# An antibody Fv at the acidic loop of ThiS

A glutamate on an acidic loop of ThiS, a bacterial sulfur carrier protein, was the most distinctive residue of this site, ringed by side chains from both antibody chains. The structures and all effects on binding were plausible guesses from prediction, not measurements.

Target sequence: MRVRYGQQEYEFAERMSVRKLLERLGVLPETVVVVRNEEIVTEDEMLDINDEVELIRVVSGGRAGV

Starting Fv: VH: EVQLVQSGAEVKKPGESLKISCKGSGYSLTYSIVGWVRQMPGKGLEWMGVILIVTSYTRYSPSFQGQVTISADKSISTAYLQWSSLKASDTAMYYCARLPINSGKSYNPENRPVWGKGTTVTVSS VL: QSVLTQPPSASGTPGQRVTISCSGSSSNIGSGSVYWYQQLPGTAPKLFIYRNKRADSGVPDRFSGSKSGTSASLAISGLRSEDEADYYCAAYDRSIRGRVFGTGTKVTVL

Computed backbone of the complex, before any changes:
Amino acid sequence: MRVRYGQQEYEFAERMSVRKLLERLGVLPETVVVVRNEEIVTEDEMLDINDEVELIRVVSGGRAGV
Amino acid sequence: EVQLVQSGAEVKKPGESLKISCKGSGYSLTYSIVGWVRQMPGKGLEWMGVILIVTSYTRYSPSFQGQVTISADKSISTAYLQWSSLKASDTAMYYCARLPINSGKSYNPENRPVWGKGTTVTVSS
Amino acid sequence: QSVLTQPPSASGTPGQRVTISCSGSSSNIGSGSVYWYQQLPGTAPKLFIYRNKRADSGVPDRFSGSKSGTSASLAISGLRSEDEADYYCAAYDRSIRGRVFGTGTKVTVL
């Protein structure tokens, strides 16, 4: 999967959950909205190898997924 | 019930500006992705672009990039579609839609997609 | 540009099974989920099928979706007069980084 976070880009050759992706990148779940192929996905959703994923930072107090 | 309320029908002349709106009724769109869809008279559906309301993060379909502006006001749970200079070819029905939110858990009615009833825009001299 | 190709029309008599094809590419149907919308005359589209399943419990269970490779199919079993509508497939396209609709299929009940 290809992952964008601001100016950073990452590639992963494996399936993983949104939770696992955020752990690997050291990103706190409450600080971002995770978007897969222009749809919001939550921590328990699985991400596949062909997915395009963006982590969109939510400014402090943003209520992403809480 | 959850609904998207779109602004009323518009009759315009070429060269005029226009901003139409899409607001969540009975709930907030803040943590939603809203898409805009054009349907020209007698034609099919076309995605124009999407916006994440809370951040105003936007993506345009290539044929609409530079042709329209998609924006949001999160304080009033509203998305907008805007033209700086209308053309007769902009005559169409315009829908807004809340896209699905995908969870790996059980069904949640608040995550399902919802469509507005549409806004008719007529541009003629 | 990326367009999902559908037959312009399909028809059947009440009780028949009607299928609608949707041809795409590896950048859209081949790499992601497929949506199917019903548009009744004079109304907004309604999402019927998402990820090959009914989008919610309000969608009749006679509607089903499938995909294989770069193509998808919507099936309507037990066709009824209220199923007469336009049907659109849709998908995310990785090459344009945006959503695309199919060309649309008008279903007529004879």

Heavy and light chain residues carry the prefixes H: and L:, target residues carry none, and numbering is sequential along each chain.

That glutamate, E39, took hydrogen bonds from H:N102, L:Y35 and L:Y50 and formed a salt bridge with L:R99. CDR-H3 ran alongside I40 to T42, while CDR-H2 covered the strand residues V33 and I56. Each step altered the template, meaning the best design up to that point.

## The acidic loop and its rim

Step 1 combined H:S32→N, H:L99→N and L:Y50→S: a worse binder, by prediction. Framework residue L:Y50 had leaned against E39 and hydrogen-bonded to it, whereas serine made no lasting contact. H:N99 gained a hydrogen bond to the E38 backbone, and position 32 still only grazed I40. Withdrawing a donor from the enclosed carboxylate was a plausible cost, though the replacements were not separated.

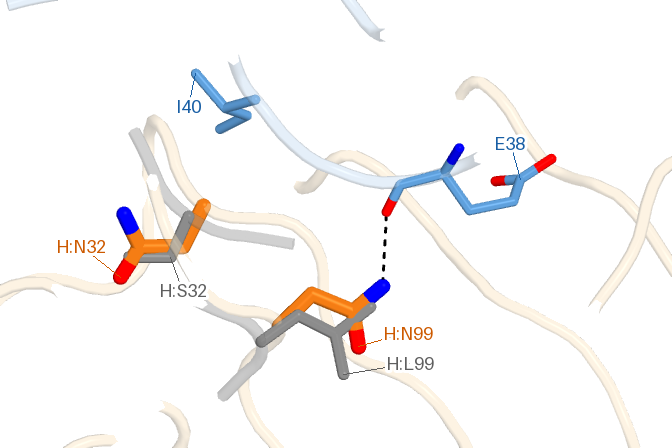
H:L99→N and H:S32→N beside E38 and I40, with old side chains in gray, new ones in orange and target residues in blue. Throughout, dashed lines are the polar contacts of just the one model drawn; only those that persist from model to model count as bonds in the text.

Step 2 introduced H:Y57→H, H:N102→P and L:G98→S, and in silico affinity declined relative to the template. H:N102 had paired its backbone with I40 and T42 and offered its side chain to E39. Proline, which lacks an amide hydrogen, kept none of these bonds and was the likeliest culprit. H:H57 retained the hydrogen bond to E54 but left I56, and L:S98 stayed at the fringe of E38.

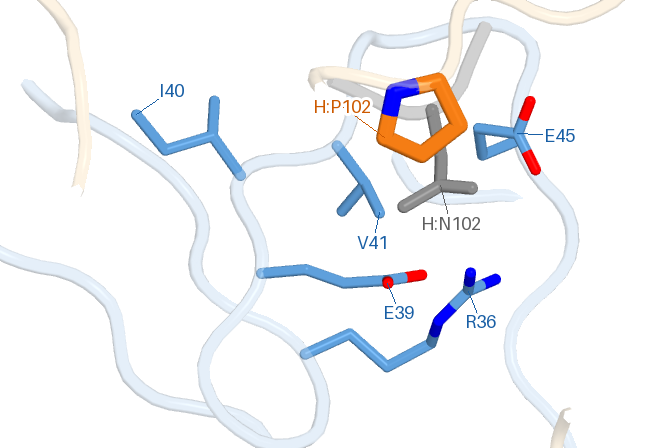
H:N102→P with R36, E39, I40, V41 and E45.

With H:I53→V, H:K105→E and L:G98→S in step 3, the variant was predicted to bind about as strongly as the template, which was retained. The salt bridge from H:K105 to D44 disappeared, suggesting that this ion pair contributed little, as is common where water competes for the charges. Position 53 stayed off the target, and position 98 remained marginal.

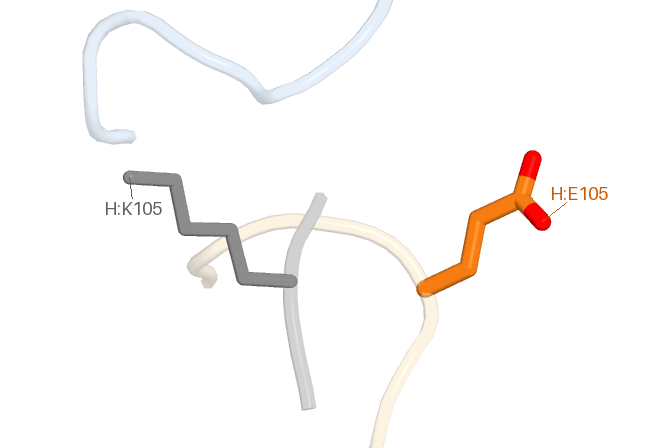
H:K105→E, with the old binder laid onto the new pose and no target residue close enough to draw.

## The hydrophobic face under CDR-H2

Step 4 was H:L52→V alone: a far worse binder in the model. Leucine had spanned V33 and I56, but the shorter valine reached only I56. Although contacts also shifted around the acidic loop, the simplest inference was that this nonpolar patch needed the reach of leucine to stay covered.

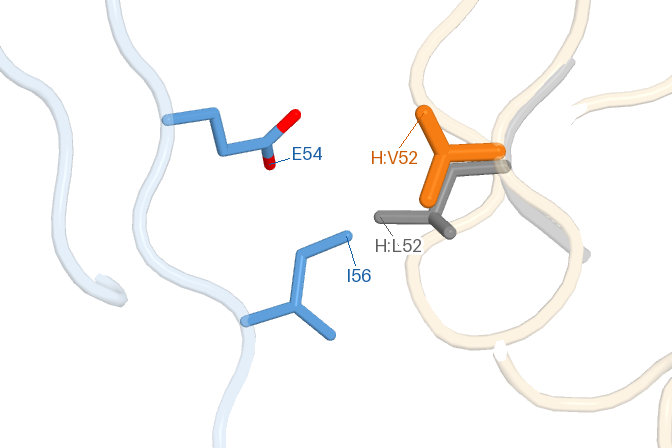
H:L52→V near E54 and I56, with the old binder laid onto the new pose.

In step 5, the computed affinity of the H:T55→V variant improved over the template. Threonine had rested against I56, while valine settled against V58. Exchanging a hydroxyl for a methyl group preserved the branched shape and probably suited these nonpolar neighbours better. This variant became the template.

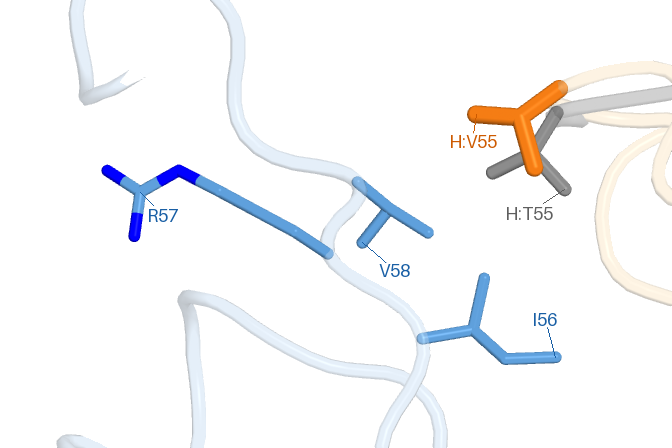
H:T55→V with I56, R57 and V58.

## From D44 and E45 to the glutamate pair

The step 6 variant, carrying H:S32→L and H:G104→M, was predicted to bind far less strongly than the template. Glycine had only skimmed T42, D44 and E45; methionine lay against both acidic residues and made a backbone hydrogen bond to D44. Leucine in CDR-H1, like serine before it, hardly reached I40. The added contacts did not explain the loss, and either replacement could have caused it.

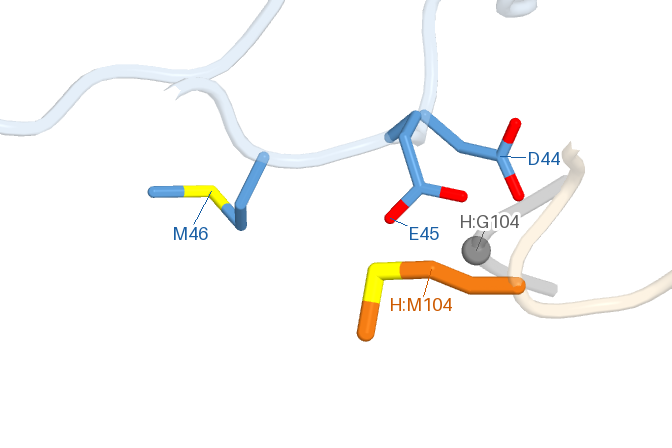
H:G104→M with D44, E45 and M46.

Step 7 brought together H:K105→P, L:Y92→W and L:G98→S: a weaker predicted binder. L:Y92 in CDR-L3 had lain across N37, E38 and E52, whereas tryptophan met E38 and E39. Neither H:P105 nor L:S98 held a contact. The pose shifted, drawing H:I33 away from V35 and E39, and H:V50 from E38. The larger ring may have displaced the Fv, although proline could also have reshaped CDR-H3.

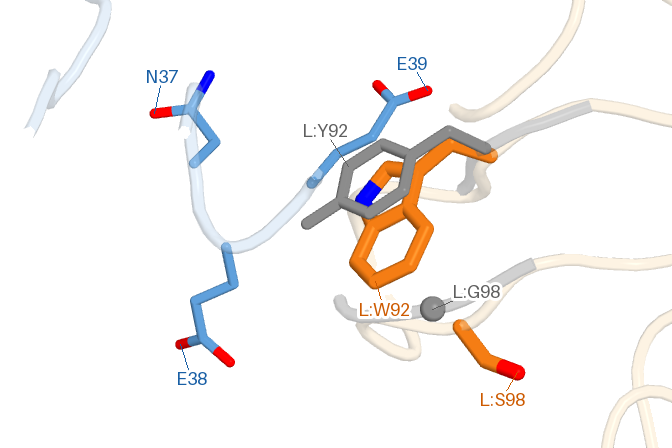
L:Y92→W and L:G98→S near N37, E38 and E39, with the old binder laid onto the new pose.

Step 8 paired L:R51→E with L:R99→K, and modelled affinity fell far below that of the template. L:R51 in CDR-L2 had formed a salt bridge with E45, while L:R99 had bridged E38 and E39 and bonded to the N37 backbone. The variant could not be placed reliably, so its contacts were unknown. Adding negative charge opposite an acidic surface might have hurt, as might losing the several hydrogen-bond donors of a guanidinium group.

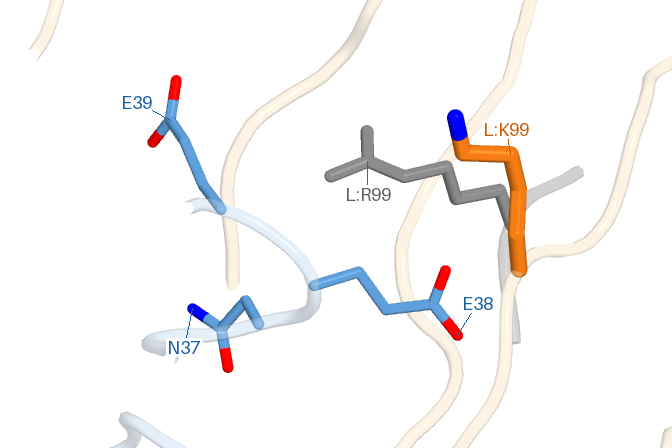
L:R99→K with N37, E38 and E39.

The H:I33→L and H:Y57→H variant of step 9 was expected to bind more strongly than the template, and took its place. Leucine in CDR-H1 kept the contacts of isoleucine with V35, E39 and I40 and extended to E38, perhaps fitting the junction of strand and loop better. Histidine preserved the E54 hydrogen bond and the I56 contact with a smaller ring. The credit could not be divided, but the result suggested that histidine had not been the main problem in step 2.

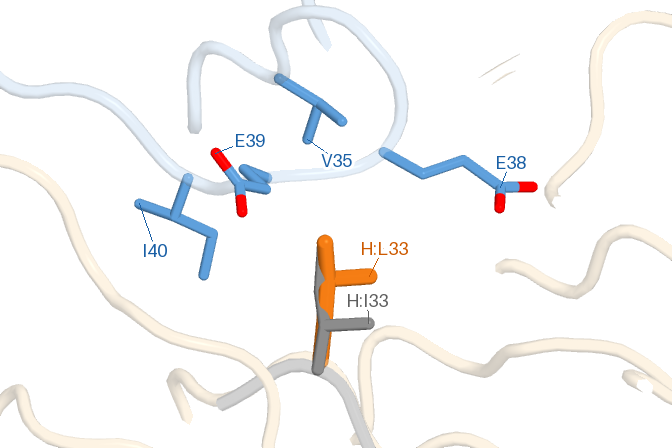
H:I33→L with V35, E38, E39 and I40.

## CDR-H3 and the neighbouring loops

Step 10 combined H:N102→V and H:K105→T: no appreciable change in predicted binding, and no change of template. Valine gave up the side-chain hydrogen bond to E39 but rested against it and kept the backbone pairing with I40 and T42. Threonine hydrogen-bonded to D44, which lysine no longer engaged in this template, without evident benefit.

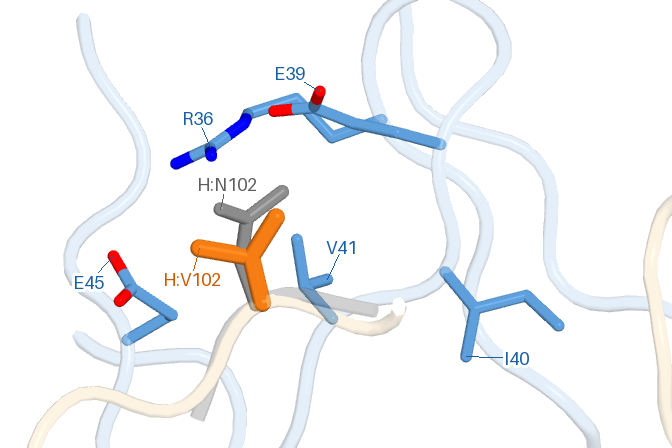
H:N102→V with R36, E39, I40, V41 and E45.

Step 11 isolated H:N102→V, whose affinity in silico was on par with the template. The asparagine bond to E39 again gave way to nonpolar contact, while the backbone pairing survived. Set beside the proline of step 2, this implied that the main chain mattered more here than the side-chain amide. The asparagine stayed.

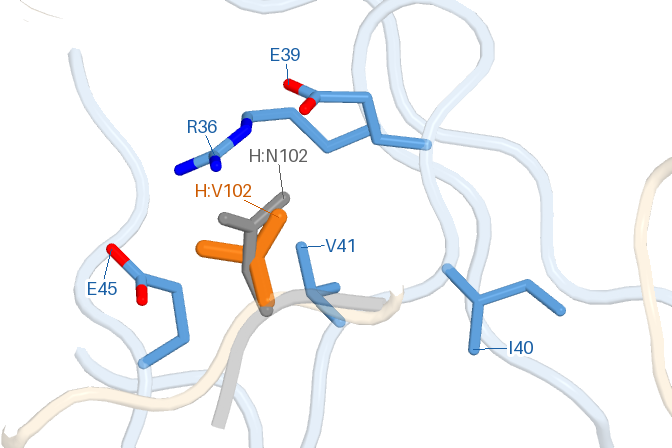
H:N102→V on its own, with R36, E39, I40, V41 and E45.

For H:I53→V in step 12, binding was computed to be about as strong as the template's. Neither side chain at this CDR-H2 position had a persistent target contact, so the methyl group presumably had little to contribute. The replacement was not kept.

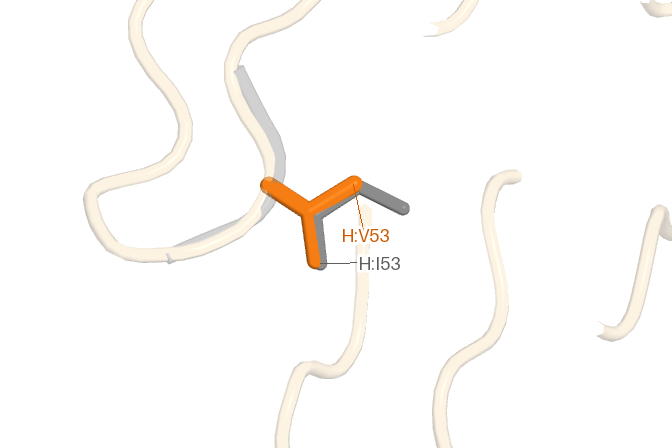
H:I53→V, with no target residue close enough to draw.

Step 13 introduced H:P100→R, H:N108→S and L:G98→S: a better binder by prediction, and the new template. Proline had sat against E39, yet arginine merely brushed E39 and I40. Position 108 stayed off the target, and L:S98 remained peripheral to E38. The clearer changes lay elsewhere: framework H:W47 gained a hydrogen bond to E38, and H:N102 bonded to the I40 backbone and met V41. Meanwhile H:L33 left E38, and the salt bridges from L:R51 to E45 and L:R99 to E38 lapsed. A reseated CDR-H3 or added positive charge might have helped, but no single replacement could be credited.

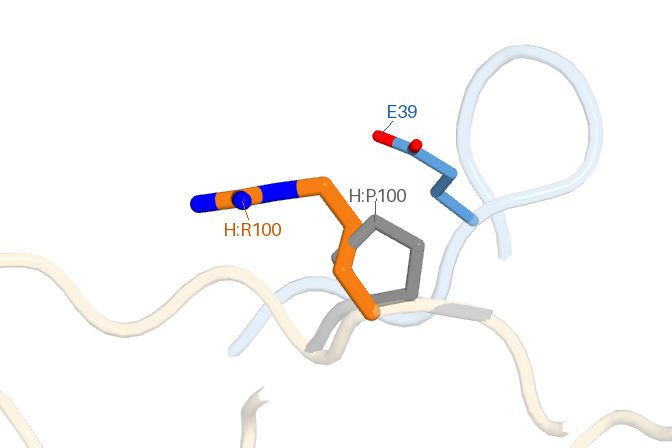
H:P100→R beside E39.

In step 14, the modelled affinity of the H:G104→R variant was level with the template, which stood. Arginine preserved the backbone hydrogen bond of glycine to E45, lay along D44 and E45, and bonded to the D44 backbone. These additions brought no apparent gain, perhaps because fixing a flexible side chain offset them.

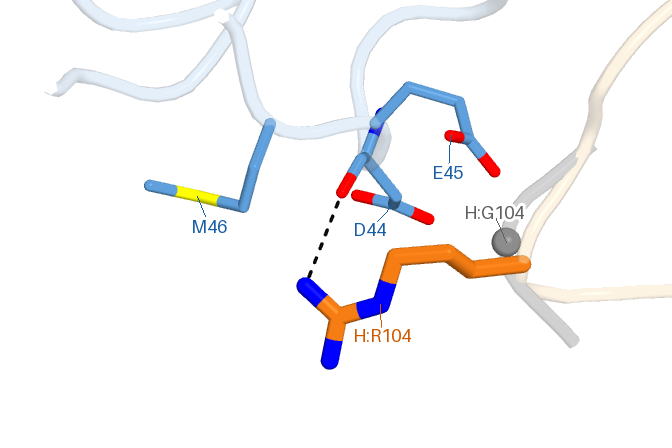
H:G104→R with D44, E45 and M46.

The H:G104→D variant of step 15 was also predicted to bind about as strongly as the template, and was not adopted. Aspartate lost the backbone bond to E45 and put its charge near both D44 and E45. Tolerance of either charge suggested a solvent-exposed position. It also cast suspicion on H:S32→L in step 6, although methionine had been tried in an earlier template and never alone.

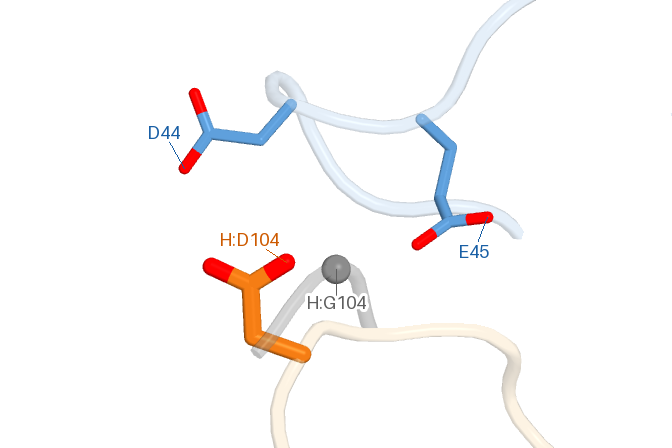
H:G104→D with D44 and E45.

Step 16 joined H:S32→G, H:V50→T and L:R99→K: a worse binder in the prediction. Lysine kept a backbone hydrogen bond to E38 but lost the E39 salt bridge of arginine. H:T50 still contacted E38, and H:G32 remained marginal to I40. H:N102 also lost its bond to E39 and its backbone pairing with T42. The shorter reach of lysine might have loosened this network, but so might a more flexible CDR-H1.

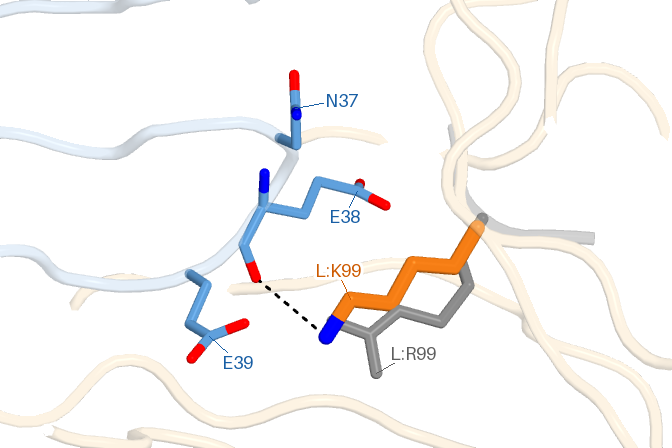
L:R99→K with N37, E38 and E39.

## The assembled interface

The best design was that of step 13, carrying H:I33→L, H:T55→V, H:Y57→H, H:P100→R, H:N108→S and L:G98→S. It was predicted to bind far better than the starting Fv, with a confidently modelled interface.

Final Fv: VH: EVQLVQSGAEVKKPGESLKISCKGSGYSLTYSLVGWVRQMPGKGLEWMGVILIVVSHTRYSPSFQGQVTISADKSISTAYLQWSSLKASDTAMYYCARLRINSGKSYSPENRPVWGKGTTVTVSS VL: QSVLTQPPSASGTPGQRVTISCSGSSSNIGSGSVYWYQQLPGTAPKLFIYRNKRADSGVPDRFSGSKSGTSASLAISGLRSEDEADYYCAAYDRSIRSRVFGTGTKVTVL

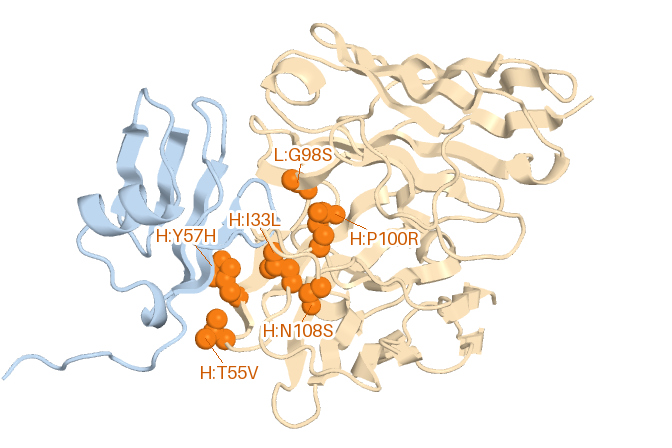
The whole final complex, with the target in pale blue, the binder in pale orange and side chains that differ from the start as orange spheres.

The predictions favored nonpolar cover for the hydrophobic face of ThiS, most clearly leucine at H:52 across V33 and I56 and valine at H:55 against V58. Leucine at H:33, over V35 and I40, and histidine at H:57, bonded to E54, were favored as a pair.

At the acidic loop, they favored hydrogen-bond donors and positive charge around E38 and E39, notably L:Y50 and L:R99, with tyrosine at L:92 alongside, though this evidence came from combined replacements. H:102 appeared to need a backbone free to pair with I40 and T42, and accepted asparagine or valine. Extra contacts from H:104 and H:105 to D44 and E45 earned no predicted advantage.

The clearest change to avoid was shortening H:52. Proline at H:102, tryptophan at L:92, serine at L:50, glutamate at L:51, lysine at L:99 and every replacement of H:S32 occurred only in variants predicted to bind more weakly, and so warranted caution, although none was tested alone.